Reading mutations in a nanobody against a DUF5666 protein

A tyrosine on a strand of the target offers a binder both an aromatic ring and a hydroxyl, at a site that also holds phenylalanines, an isoleucine and several charged side chains. The target is a DUF5666 domain-containing protein from the Bacteroidota/Chlorobiota group, and the binder is a 126-residue nanobody.

Target sequence: MKNTLLIALLTSLLIAFTSCGHQTDAVESGTYDGTVKEVEAEKSEIYVETKDGKTLELYFIEKTRLTKNGEVVEFSALKEGQKVTVKVEKVGKRLDPLKVQIKE

Starting nanobody: QVQLQESGGGLVQAGGSLRLSCAASGRIDGIILKGWYRQAPGKEREFVATITVMGGTNYADSVKGRFTISRDNAKNTVYLQMNSLKPEDTAVYYCAARENTGRRGPFGAVSNITYWGQGTQVTVSS

Every structure and binding outcome here is computed, not measured. Residues are numbered sequentially along each chain, without an antibody scheme. Each candidate mutates the best nanobody so far, the incumbent, and is compared with it.

Does binding survive N100D+R104Y intact?

Prediction: No, it weakens sharply. In the incumbent's CDR3, N100 rests against target Y59 and R94, while R104 touches target G21 and hydrogen-bonds to the backbone of H22. The candidate has no reliable pose. It adds a negative charge and removes a positive one, but neither mutation can be blamed alone.

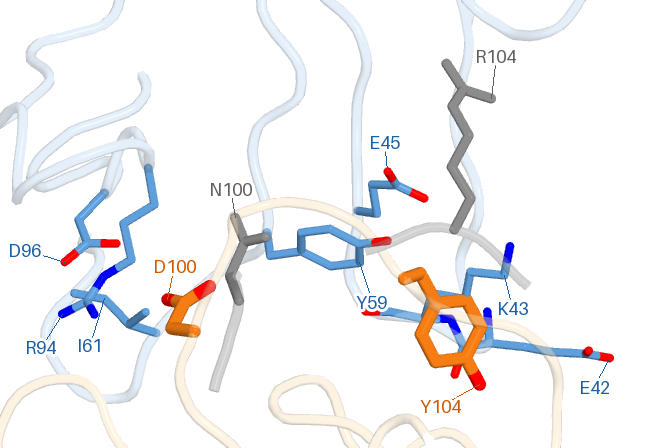
N100D+R104Y laid onto the incumbent's pose, with old side chains gray, new ones orange and target residues, including Y59, R94 and D96, blue. In every panel, a dashed line is a polar contact in that particular model; the text goes by what most predictions agree on, which may be fewer bonds.

Is R104T+F107Y harmful or helpful to the complex?

Prediction: Very harmful. Threonine lacks the reach of R104 toward target G21 and H22, and tyrosine adds a hydroxyl where F107, also in CDR3, meets target K43 and Y59. Either could matter, and no dependable complex emerges to distinguish them.

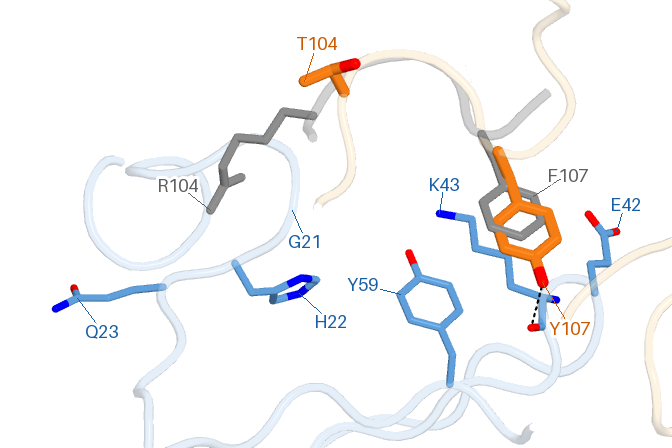
R104T+F107Y with target G21, H22, K43 and Y59.

Does G56V tend to improve or spoil binding?

Prediction: It seems to do neither. G56 in CDR2 only grazes target A41, E42 and S44. Valine settles against E42, but hydrogen bonds from binder T52 to the target's E42 backbone and from the binder's M54 backbone to target S44 disappear. Gain and loss may cancel, and the incumbent stays.

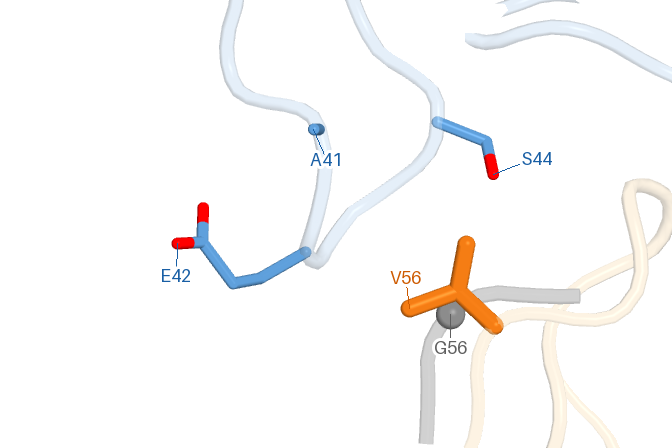
G56V with target A41, E42 and S44.

Should F107L be avoided?

Prediction: No, it boosts binding. Leucine keeps the ring's contacts with target K43 and Y59. Elsewhere, target E62 gains backbone hydrogen bonds with binder D29 and I31 and a salt bridge with binder K34. The smaller hydrophobic side chain may let CDR1 sit closer. F107L is carried forward.

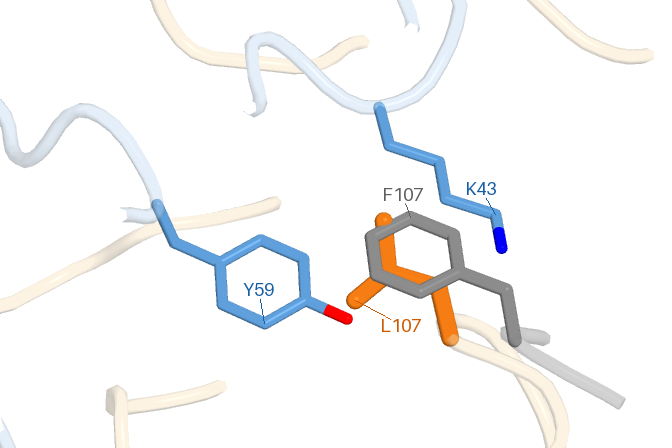
F107L with target K43 and Y59.

Does binding come through T52L intact?

Prediction: No, it falls steeply. T52 in CDR2 lies against target K43 and hydrogen-bonds to target S44 and the E42 backbone. Leucine is bulkier and has no hydroxyl, which may explain why the candidate finds no convincing placement.

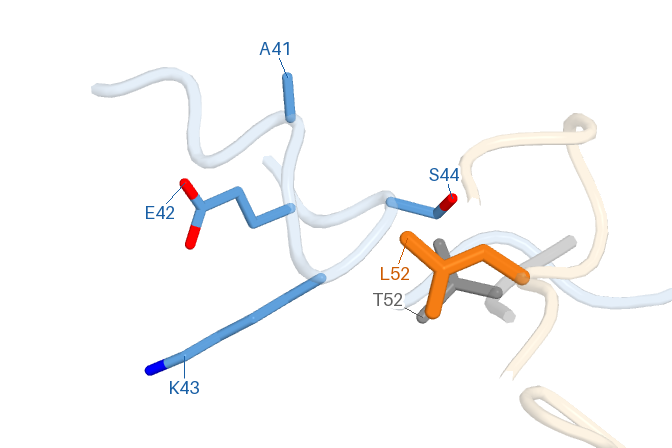
T52L with target E42, K43 and S44.

Is I32L+T52L helpful or harmful to the complex?

Prediction: Very harmful. I32 in CDR1 contacts target Y59 and I61, and T52 bonds to target E42 and S44. With leucine at both, the pose is uncertain. T52L alone already does severe damage, so this says little about I32L.

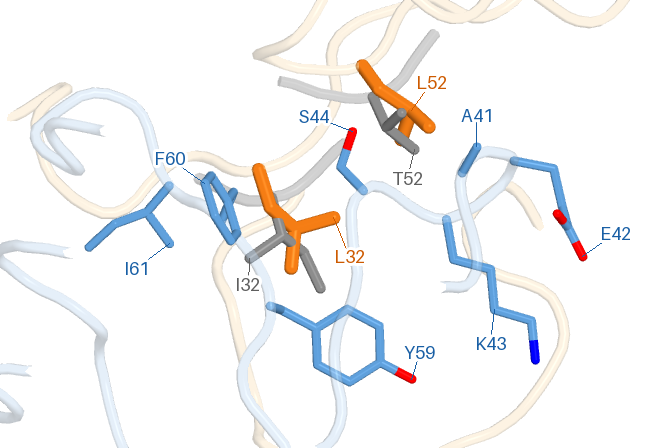
I32L+T52L with target E42, S44, Y59 and I61.

Would T52A tend to improve binding or spoil it?

Prediction: It tends to spoil it badly. No trustworthy pose remains. Alanine is too small to crowd target K43, so excess bulk cannot be the whole problem here. Like leucine, it lacks a hydroxyl for target E42 and S44, a likely shared cause.

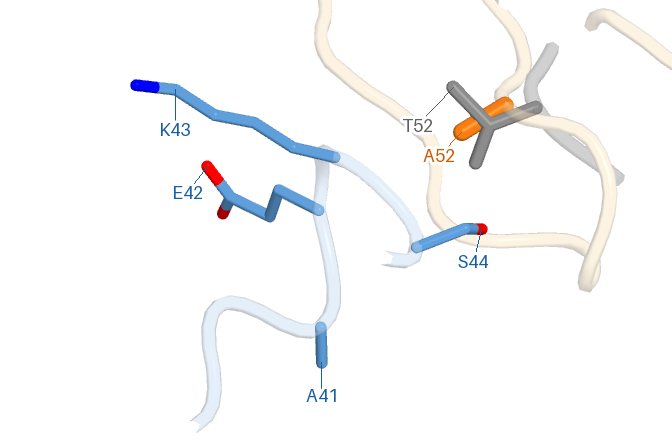
T52A with target E42, K43 and S44.

Should N100G be avoided?

Prediction: Yes, binding drops sharply. In this incumbent, N100 leans on target R94, bonds to it through its own backbone and hydrogen-bonds to target D96. Glycine removes the side-chain amide and may loosen CDR3, and the candidate cannot be placed reliably.

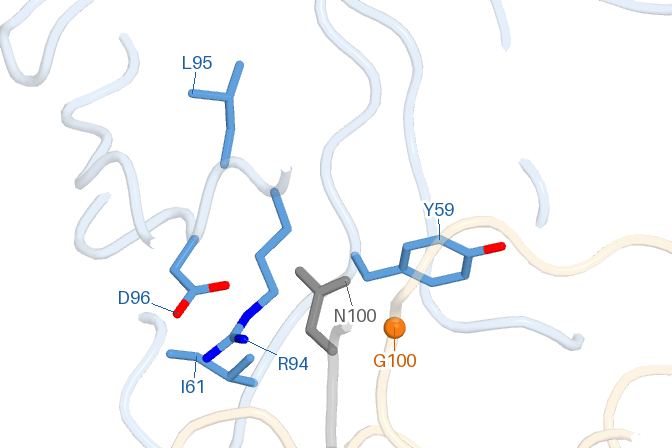
N100G with target R94, L95 and D96.

Does binding survive D29F+G55S intact?

Prediction: No, it weakens. In CDR1, phenylalanine preserves the backbone hydrogen bond of D29 with target E62 and its packing against target K63, but forfeits the salt bridge to that lysine. Binder position 55 only brushes target S44 before and after. The lost charge pair is a plausible cause, though the mutations are not separated.

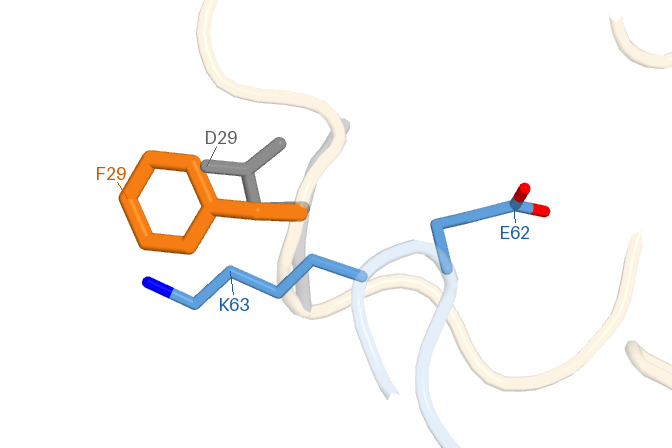
D29F with target E62 and K63.

Is I31T+G102P harmful or helpful to the complex?

Prediction: Helpful. Position 31 in CDR1 keeps its backbone bond with target E62, and position 102 in CDR3 has no lasting target contact as either residue. Binder D29 gains a backbone bond with target K63, while binder R103 comes near the similarly charged target K43. Proline may stiffen its loop and threonine may suit polar surroundings, but the credit cannot be divided. Both join the incumbent.

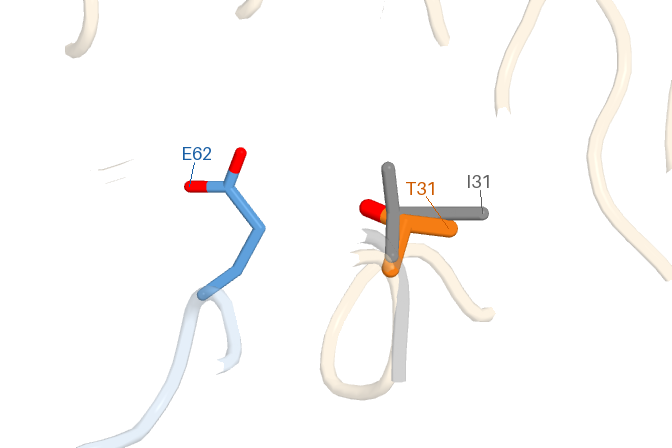
I31T with target E62.

Does V53K+N100Y tend to improve or spoil binding?

Prediction: It tends to spoil it severely. V53 in CDR2 nestles against target F60, I61 and E62, while N100 hydrogen-bonds with target R94, D96 and the L95 backbone. Lysine brings charge to a largely hydrophobic patch, and tyrosine puts a large ring in a polar network. Either might account for the lack of a settled pose.

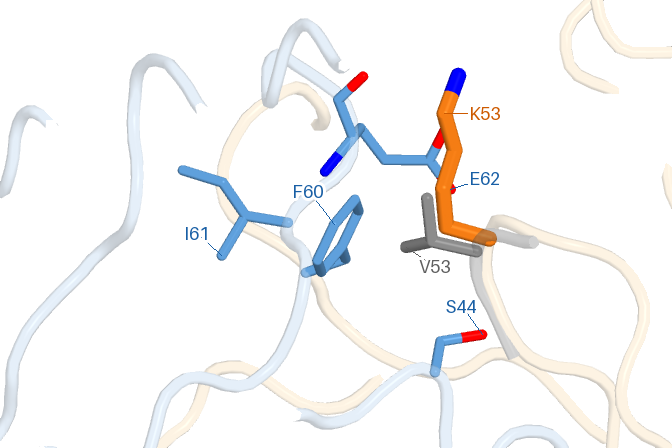
V53K laid onto the incumbent's pose, with target F60, I61 and E62.

Should T52N be avoided?

Prediction: Yes, binding drops steeply. Asparagine can form hydrogen bonds, yet it yields no credible complex. Polarity alone appears insufficient: target E42, K43 and S44 probably favor the short, branched shape that positions threonine's hydroxyl.

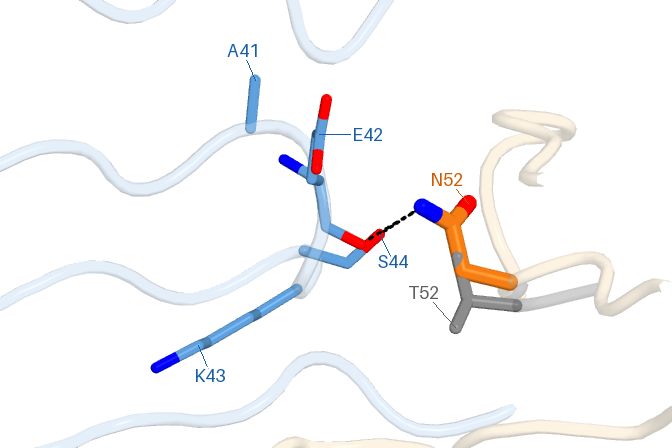
T52N with target E42, K43 and S44.

Does binding remain intact with G30P?

Prediction: No, it weakens greatly. G30 in CDR1 scarcely meets target I61, so lost contacts do not explain why the pose becomes unreliable. Its neighbors bond to the backbone of target E62 and K63, and proline may forbid the loop shape they need.

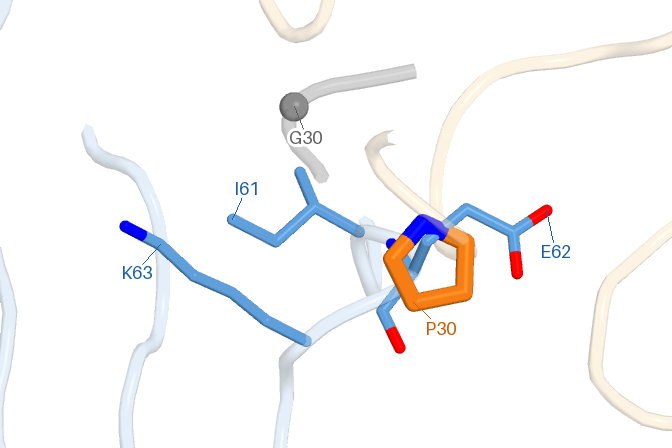
G30P laid onto the incumbent's pose, with target I61, E62 and K63.

Does I32T help or harm the complex?

Prediction: It harms it. Isoleucine packs against target Y59 and I61, whereas the smaller, more polar threonine only skims them and F60. Binder L107 also loses target Y59. A new contact between binder N100 and target I61 apparently cannot replace this hydrophobic packing.

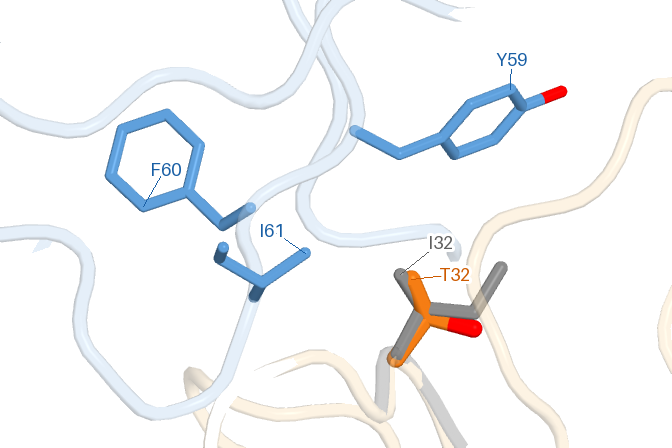
I32T with target Y59, F60 and I61.

On the present incumbent, does T52L tend to improve or spoil binding?

Prediction: It again spoils it badly. Threonine still bonds to target E42 and S44 in the incumbent, and leucine again leaves the pose unresolved. Having I31T+G102P in place does not rescue it.

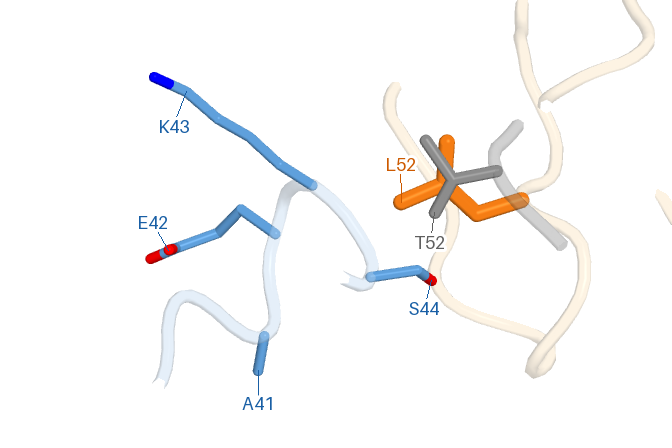
T52L with target A41, E42, K43 and S44.

Should R103D be avoided?

Prediction: No, it boosts binding. Both residues at this CDR3 position hydrogen-bond to target Y59. Aspartate removes the positive charge near target K43 but sits near the negative target E57, so charge relief is at best a partial explanation. The loop may simply fit better: binder N100 gains packing with target Y59 and a side-chain hydrogen bond to target R94, which binder P102 now touches too. R103D is carried forward.

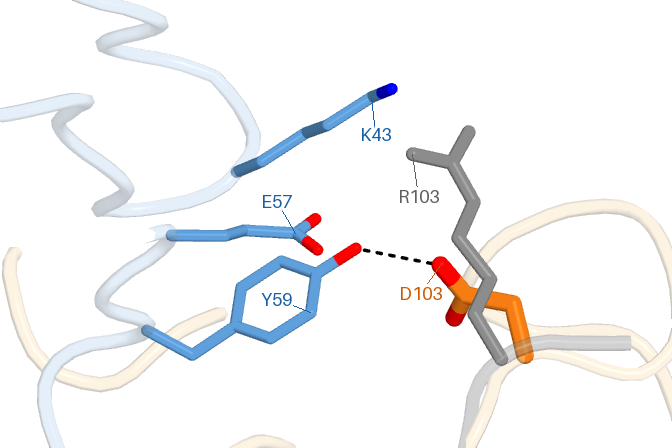
R103D with target K43, E57 and Y59.

Does binding survive T31I+R98H intact?

Prediction: No, it weakens sharply. T31 bonds through its backbone to target E62, R98 in CDR3 has no persistent target contact, and the candidate has no dependable pose. Earlier incumbents tolerate I31, hinting that R98 supports the loop's shape, but the contacts offer no explanation and R98H is not tested alone.

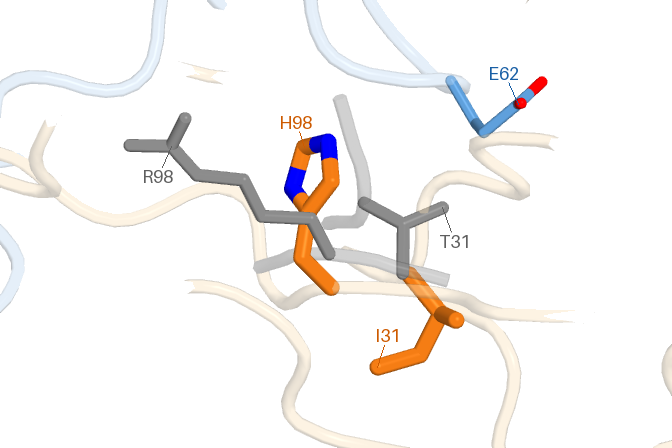
T31I+R98H laid onto the incumbent's pose, with target E62.

Is T101D harmful or helpful to the complex?

Prediction: Harmful. T101 in CDR3 grazes target R94, and aspartate makes no steady contact. Binder E99 gains a salt bridge to R94, binder P102 reaches target K93, and binder D103 no longer sits near target E57. However, binder N100 loses target Y59 and trades its side-chain bond to R94 for a backbone one, which may outweigh those gains.

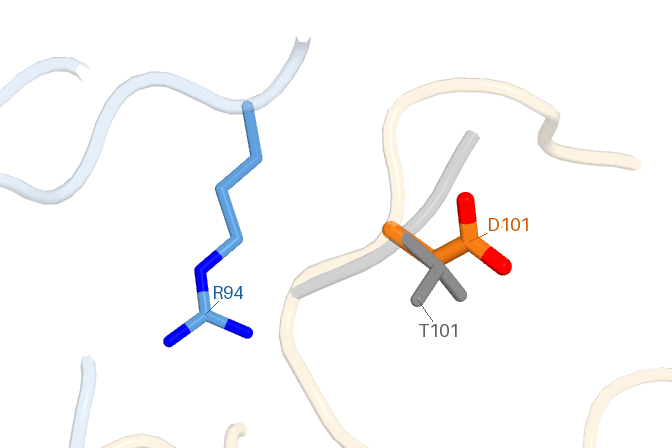
T101D with target R94.

Would G30F+V53W tend to improve binding or spoil it?

Prediction: It tends to spoil it severely. G30 lies lightly against target I61, and V53 fits against target F60, I61 and E62. With large aromatics at both, no reliable complex appears. Crowding or a distorted CDR1 could be responsible, and neither mutation is isolated.

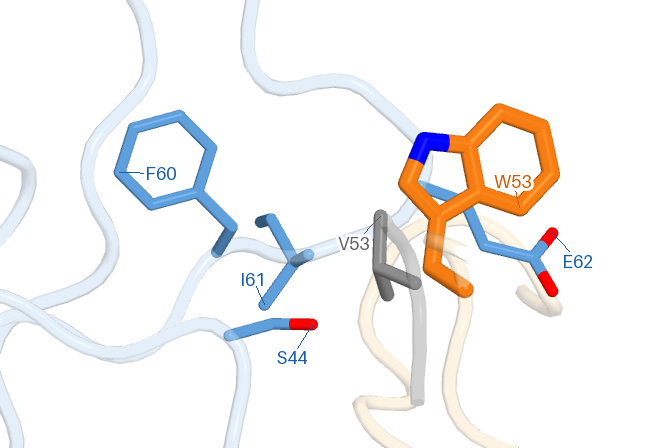
V53W with target S44, F60, I61 and E62.

The best design overall carries I31T+G102P+R103D+F107L. It is predicted to bind far better than the starting nanobody, and its interface is modelled with confidence.

Final nanobody: QVQLQESGGGLVQAGGSLRLSCAASGRIDGTILKGWYRQAPGKEREFVATITVMGGTNYADSVKGRFTISRDNAKNTVYLQMNSLKPEDTAVYYCAARENTPDRGPLGAVSNITYWGQGTQVTVSS

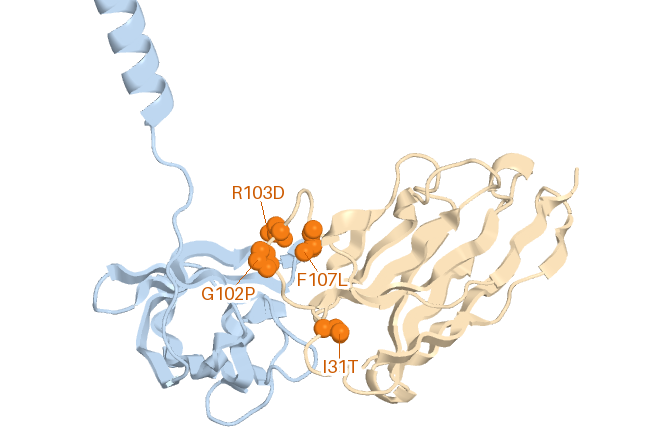
The final complex, with the target pale blue, the binder pale orange and side chains that differ from the start as orange spheres.

Against this target, the predictions favor a CDR1 whose backbone pairs with target E62 and K63. Binder D29 supplies an acid for K63, binder K34 and framework R71 supply positive charges for E62, and binder I32 covers target Y59 and I61. In CDR2, they favor threonine at 52 for target E42 and S44, with hydrophobic V53 and M54 against target F60. In CDR3, they favor the amide of N100 among target R94, L95 and D96, aspartate over arginine at 103, and leucine over phenylalanine at 107 beside target K43 and Y59. Binder T31 and P102 are supported only as a pair.

The predictions argue against leucine, alanine or asparagine at binder position 52, proline at 30, threonine at 32, glycine at 100 and aspartate at 101. Paired mutations also suggest caution, less firmly, about bulky or charged residues at 53 and about replacing binder D29, R98 or R104.